Engineer: A tyrosine sits on a strand at this site, beside a loop and a helix. The target is a Helicobacter methylated-DNA--protein-cysteine methyltransferase.

Target sequence: MQGGVYTLQWDKDFLHFGIYEQNGYITRIEYNPNPLALAESQKTPLSNECANELQGYFAGELCSFNVPILPQGSAFELRVWRALCEIPYGEVKSYKDIAKAINAPRASRAVGNANHHNPLMILIPCHRVVHSNGTLGGYALGLEFKAKLLGLEQRFATKRR

Starting minibinder: MKEYEKAIKRALKRVGFPKRYSKALEKIVERFLKKAENMSPTVFEFLFLLEAQEALEKLEKKE

Folding the sequences together gives this model.
């Protein structure tokens, strides 16, 4: 597995992401990676491209990604992540909507667990899944981060209309 | 469209789809190209790769 640690800018904040690839596919994105990962960093053309796309996303300039991804997980997790990828930029679905979409209508809690284990944050848009009543639910990096991602997408989605 | 054709080629190398199943592959490729404009290249390749892998597994199970 190759990749590196990137410093990206979102508004006035600086964010540190580990971006890793295997066999020509992005396989993992880590927020605030272990400092030893920085020392062992081996950036590739693909991990550089992914970092550039994420920078464009945070700037509101890129609403869809081009880099090849191949997340690893259980069969159930892959079904969930596949369904997440169909949620358009600036839109949301409920945990219940996703459970129905994967033909497991009683599995809303398990959908939440799969979202929590998403190895490719933002590229696989688990932040676009909320409760049916509009409350955020959970997010691996906390609800403030999730709300900020949704706010970014809402702002730039309306500019495209 | 060049990005979507590139994505298909890369995904097919990854899956190693046998020549004997080329008709099934052509159907998958045709379906995905028809809806390519509704997907980013990232989503397109991820979904295509998973569907191709699942199709190959089913075809080999019948043998």
């Amino acid at each position: 597995m190759q990749g590196g640690v990137y410093t990206l800018q979102w508004d006035k904040d600086f964010l540190h992401f580990g971006i890793y690839e295997q066999n020509g596919y992005i396989t993992r994105i880590e927020y605030n990676p272990n400092p030893l990962a920085l020392a062992e960093s081996q950036k590739t053309p693909l991990s550089n491209e992914c970092a550039n796309e994420l920078q464009g996303y945070f700037a509101g300039e890129l609403c869809s990604f081009n880099v090849p991804i191949l997340p690893q997980g259980s069969a159930f997790e892959l079904r969930v992540w596949r369904a997440l990828c169909e949620i358009p930029y600036g839109e949301v679905k409920s945990y219940k909507d996703i459970a129905k979409a994967i033909n497991a209508p009683r599995a809303s809690r398990a959908v939440g667990n799969a979202n929590h284990h998403n190895p490719l944050m933002i590229l696989i848009p688990c932040h676009r899944v909320v409760h049916s009543n509009g409350t955020l639910g959970g997010y691996a990096l906390g609800l403030e981060f999730k709300a900020k991602l949704l706010g970014l997408e809402q702002r730039f989605a309306t500019k495209r209309r | 469209m060049k990005e979507y054709e590139k994505a298909i080629k890369r995904a097919l190398k990854r899956v190693g789809f046998p020549k004997r199943y080329s008709k099934a592959l052509e159907k998958i490729v045709e379906r995905f190209l028809k809806k390519a404009e509704n997907m980013s290249p990232t989503v397109f390749e991820f979904l295509f790769l998973l569907e191709a892998q699942e199709a190959l597994e089913k075809l080999e199970k019948k043998e």

Analyst: Every structure and binding effect here comes from prediction, not laboratory measurement.

Engineer: Binder A11, in helix 1, grazes that tyrosine, target Y25. If we make A11G, do we lose affinity?

Analyst: Yes, predicted affinity falls sharply, and no reliable pose emerges. Glycine may loosen the helix beside Y25.

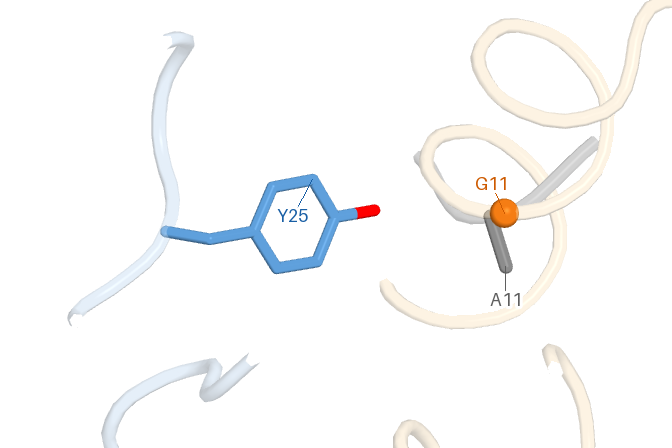
A11G near target Y25, with the old side chain gray, the new one orange and target residues blue. The close-ups each come from a single predicted structure, whose polar contacts are dashed; the text counts only contacts that most of the models share.

Engineer: Binder T42, in helix 3, hydrogen-bonds to the backbone of target F65, N66 and V67 and touches I69. Is T42V something I'd regret ordering?

Analyst: Probably; predicted binding gets far worse, with no dependable pose. Valine is similar in shape but lacks the hydroxyl that likely anchors the target loop.

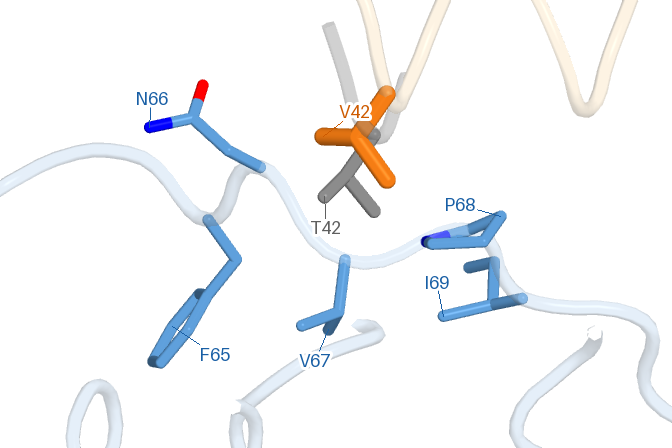
T42V beside target F65 through I69.

Engineer: Binder L49, in helix 3, rests against target Y25. Does L49V hold the target more firmly than the running best?

Analyst: No, about as firmly, by prediction. Valine touches target L70 instead, as does binder R14, while binder L47 loses target E86. A smaller hydrophobe seems tolerated, but leucine stays.

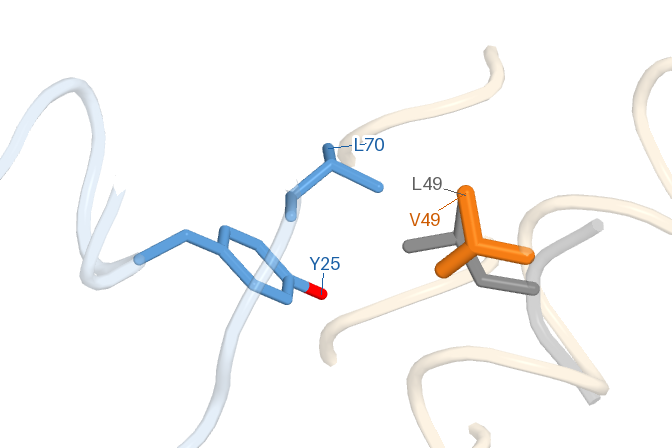
L49V beside target Y25 and L70.

Engineer: Binder E51, in helix 3, only brushes target R82. Does binding get worse or better with E51D?

Analyst: Most likely neither, predictions say. D51 gains a salt bridge to R82 while binder E54 loses its own, plausibly an even trade. E51 stays.

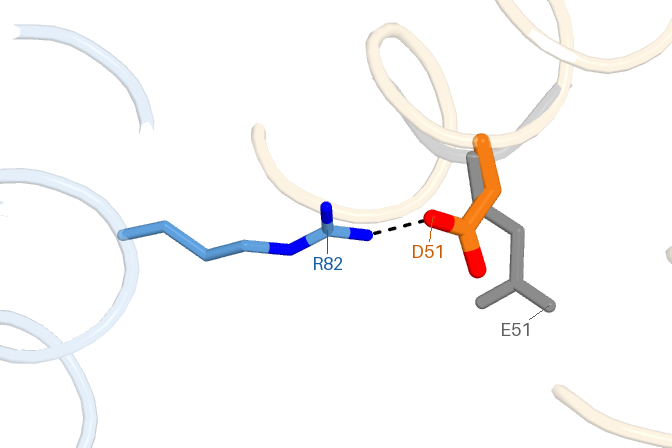
E51D beside target R82.

Engineer: Back to binder T42 and its bonds to the target loop. Can I order T42I without losing binding?

Analyst: No, predicted binding drops steeply and the pose is uncertain. Like valine, isoleucine offers no hydroxyl, and extra hydrophobic bulk apparently cannot compensate.

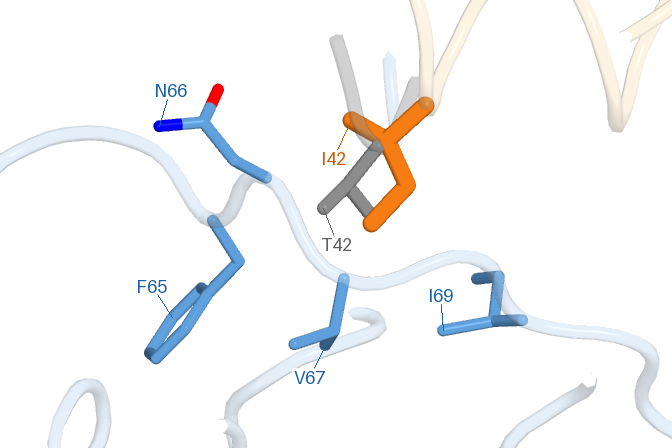
T42I beside target F65, N66, V67 and I69.

Engineer: If we make A11Y, where the binder's alanine skims target Y25, do we lose affinity?

Analyst: Yes, heavily in the prediction, with no trustworthy pose. Tyrosine may crowd the site. Together with glycine's result, that suggests a need for something small and helix-friendly.

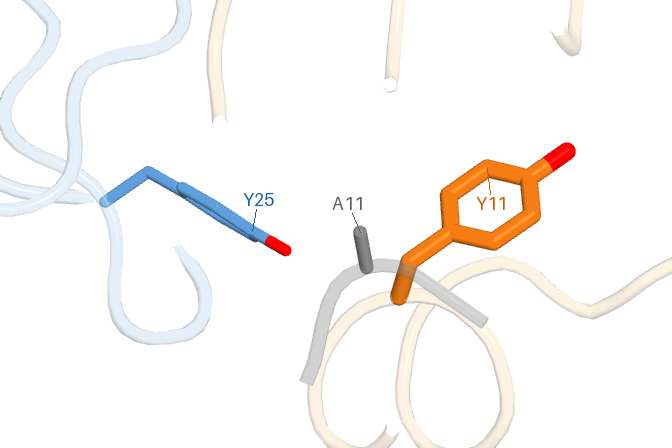
A11Y near target Y25.

Engineer: Binder P41 begins helix 3, against target N66. Would I regret ordering P41M?

Analyst: No, it improves predicted binding and becomes the running best. Methionine still touches N66, and binder R14 picks up target L70. A flexible side chain may fit the loop better, though that is inference.

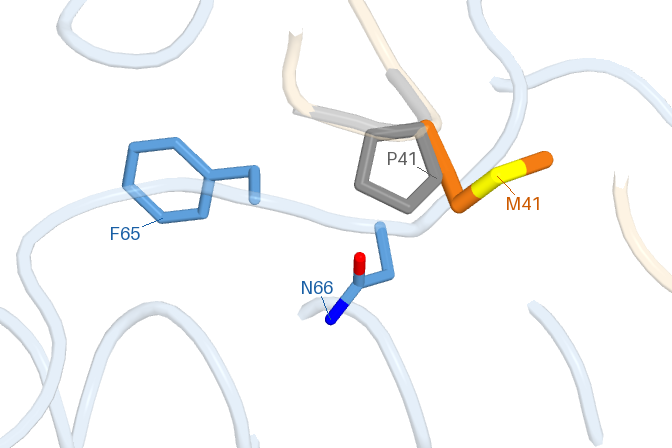
P41M beside target F65 and N66.

Engineer: Binder S40, in the loop before helix 3, touches target S64 and hydrogen-bonds to F65's backbone. Does S40V bind more firmly than the running best?

Analyst: No, far less firmly in the prediction, without a credible pose. Serine commonly caps a helix; valine's branched, nonpolar side chain may spoil that cap or crowd the target loop.

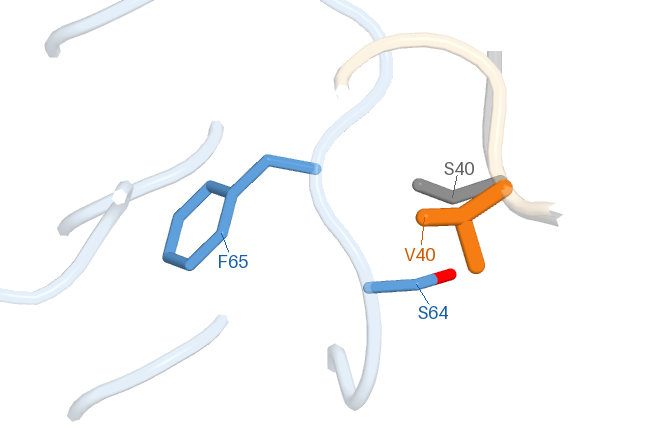
S40V beside target S64 and F65.

Engineer: Binder R14, in helix 1, now lies against target Y25 and L70. Is R14V worse or better?

Analyst: Neither, going by the prediction. Valine keeps Y25 and loses L70, so arginine's charge and reach look dispensable. R14 stays.

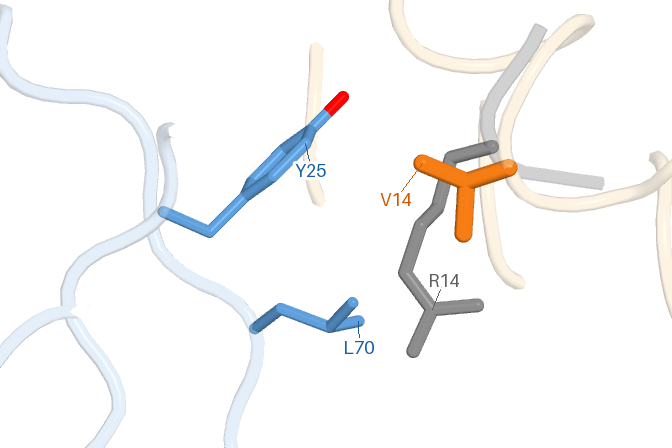
R14V near target Y25 and L70.

Engineer: Binder R10, also in helix 1, contacts target Y25 and P68. Can I order R10K without worry?

Analyst: No, binding is predicted to drop. Lysine keeps Y25 and hydrogen-bonds to target G24's backbone, but loses P68. The charge is unchanged, so arginine's broad, flat tip probably matters.

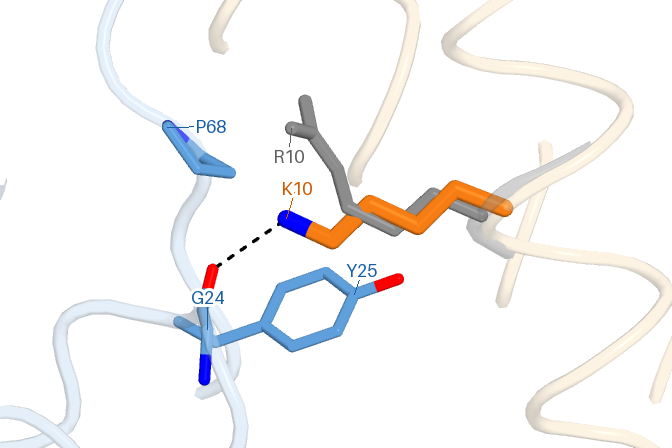
R10K beside target G24, Y25 and P68.

Engineer: Binder V43, in helix 3, sits against C85 on the target helix. If we make V43T, do we lose affinity?

Analyst: No, we gain predicted affinity, and this mutant becomes the running best. Threonine keeps the contact and adds a hydrogen bond to C85's backbone, the likely benefit. Binder F46 gains contact with target W81 and R82, while binder S40 loses its bond to F65.

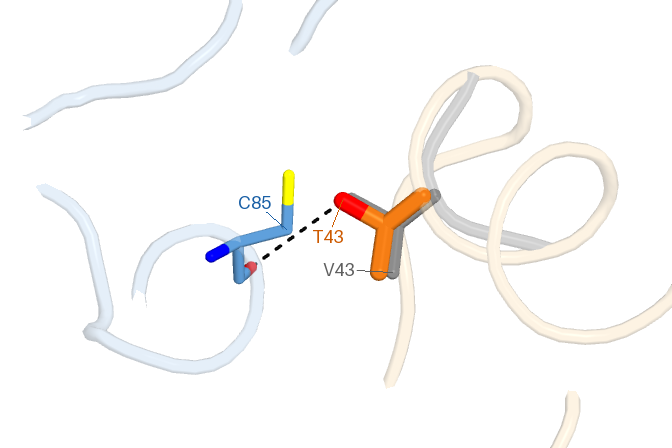
V43T beside target C85.

Engineer: Binder L47, a turn further along, leans on target R82 and E86. Is L47N an order I'd regret?

Analyst: Probably; predicted binding gets much worse. Asparagine still touches R82 and hydrogen-bonds to E86, and binder E51 gains a salt bridge with R82. Those additions apparently cannot replace leucine's helix preference and its nonpolar cover over the target side chains.

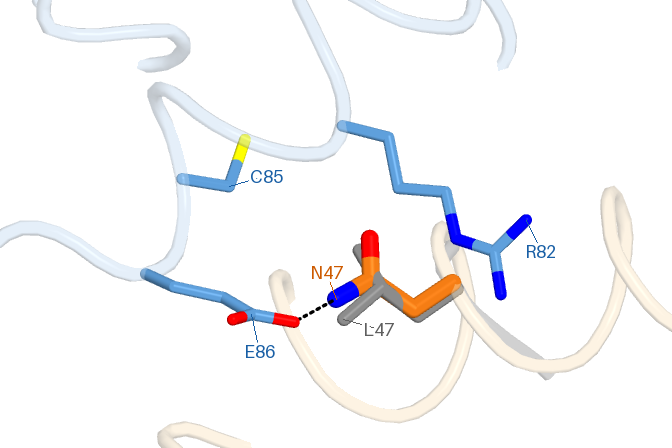
L47N beside target R82, C85 and E86.

Engineer: Binder E26, in helix 2, has no consistent target contact. Does E26R bind more firmly than the running best?

Analyst: No, just as firmly, as modelled. Arginine makes no lasting contact either, so the charge reversal is probably too remote to matter. E26 stays.

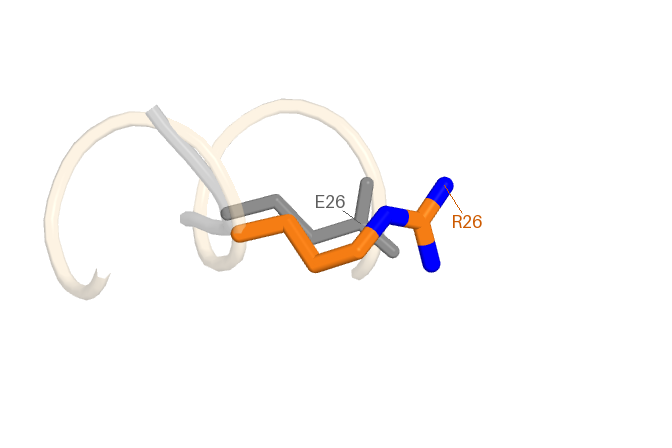
E26R, with no target residue close enough to draw.

Engineer: Binder Y21, in a loop, is also off the interface. Does binding get worse or better with Y21F?

Analyst: Neither is expected. Phenylalanine stays off the target too, suggesting the hydroxyl matters little, although binder L50 loses touch with target L78. Y21 stays.

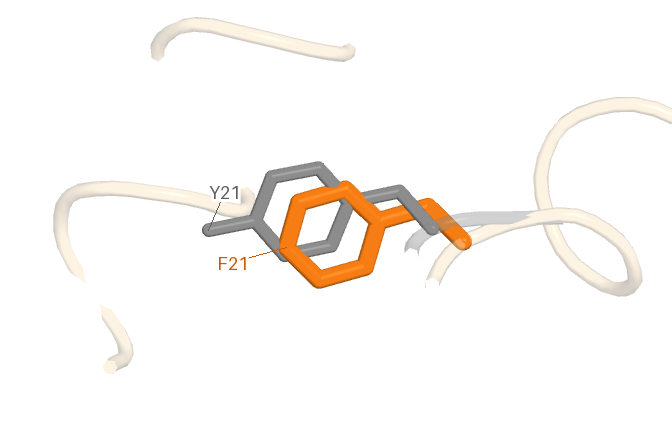
Y21F, with no target residue near enough to show.

Engineer: In the running best, binder L49 touches both target Y25 and L70. Can I safely order L49V on this background?

Analyst: Yes, predicted binding holds steady. Valine keeps both contacts, again suggesting some freedom in size. With no gain, leucine stays.

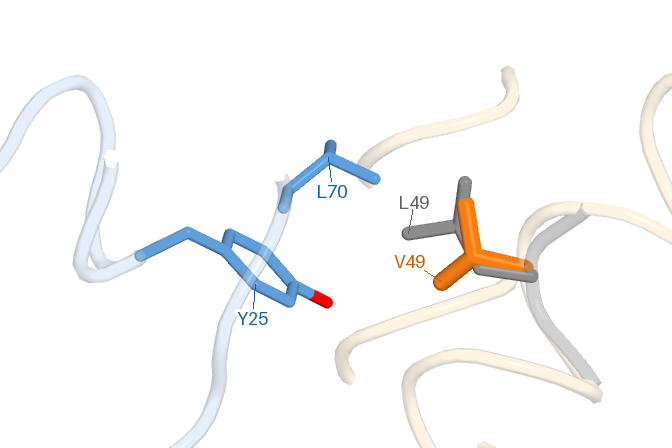
L49V on the running best, beside target Y25 and L70.

Engineer: Binder M41 rests on target N66. If we revert with M41P, keeping T43, do we lose affinity?

Analyst: Yes, predicted affinity falls sharply. Proline still touches N66, so the contacts don't explain the loss, but both comparisons favor methionine. It stays.

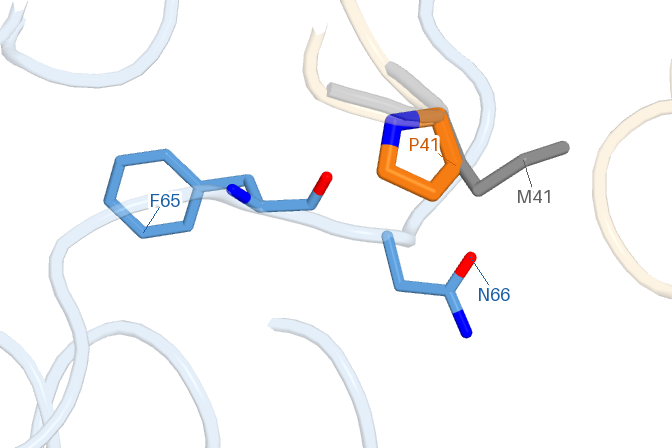
M41P beside target F65 and N66.

Engineer: Which design comes out best overall?

Analyst: P41M/V43T, with a confidently modelled interface and far better predicted binding than the start.

Final sequence: MKEYEKAIKRALKRVGFPKRYSKALEKIVERFLKKAENMSMTTFEFLFLLEAQEALEKLEKKE

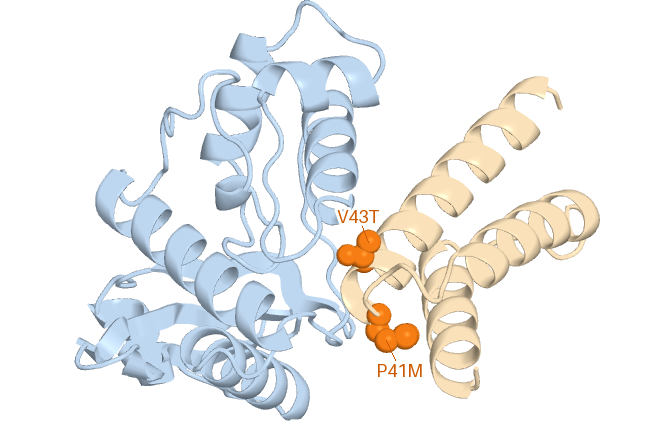
The final complex, with the target pale blue, the binder pale orange and side chains differing from the start as orange spheres.

Engineer: What does this target want from a binder?

Analyst: The predictions favor small hydroxyl side chains around the start of binder helix 3: S40 by target S64, T42 bonding to the backbone from F65 to V67, and T43 bonding to C85's backbone. Between them, they prefer methionine to proline at 41.

Along that helix, they favor leucine at 47 over target R82 and E86. Binder F46 nestles among target I69, P71, L78, W81, R82 and C85, though no mutation tests it. Around target Y25, they favor binder R10 and A11, while positions 14 and 49 tolerate valine.

They argue against valine at 40, valine or isoleucine at 42, glycine or tyrosine at 11, lysine at 10 and asparagine at 47. An added hydrogen bond seems to help when the packing is preserved, as with the similarly shaped threonine replacing valine at 43.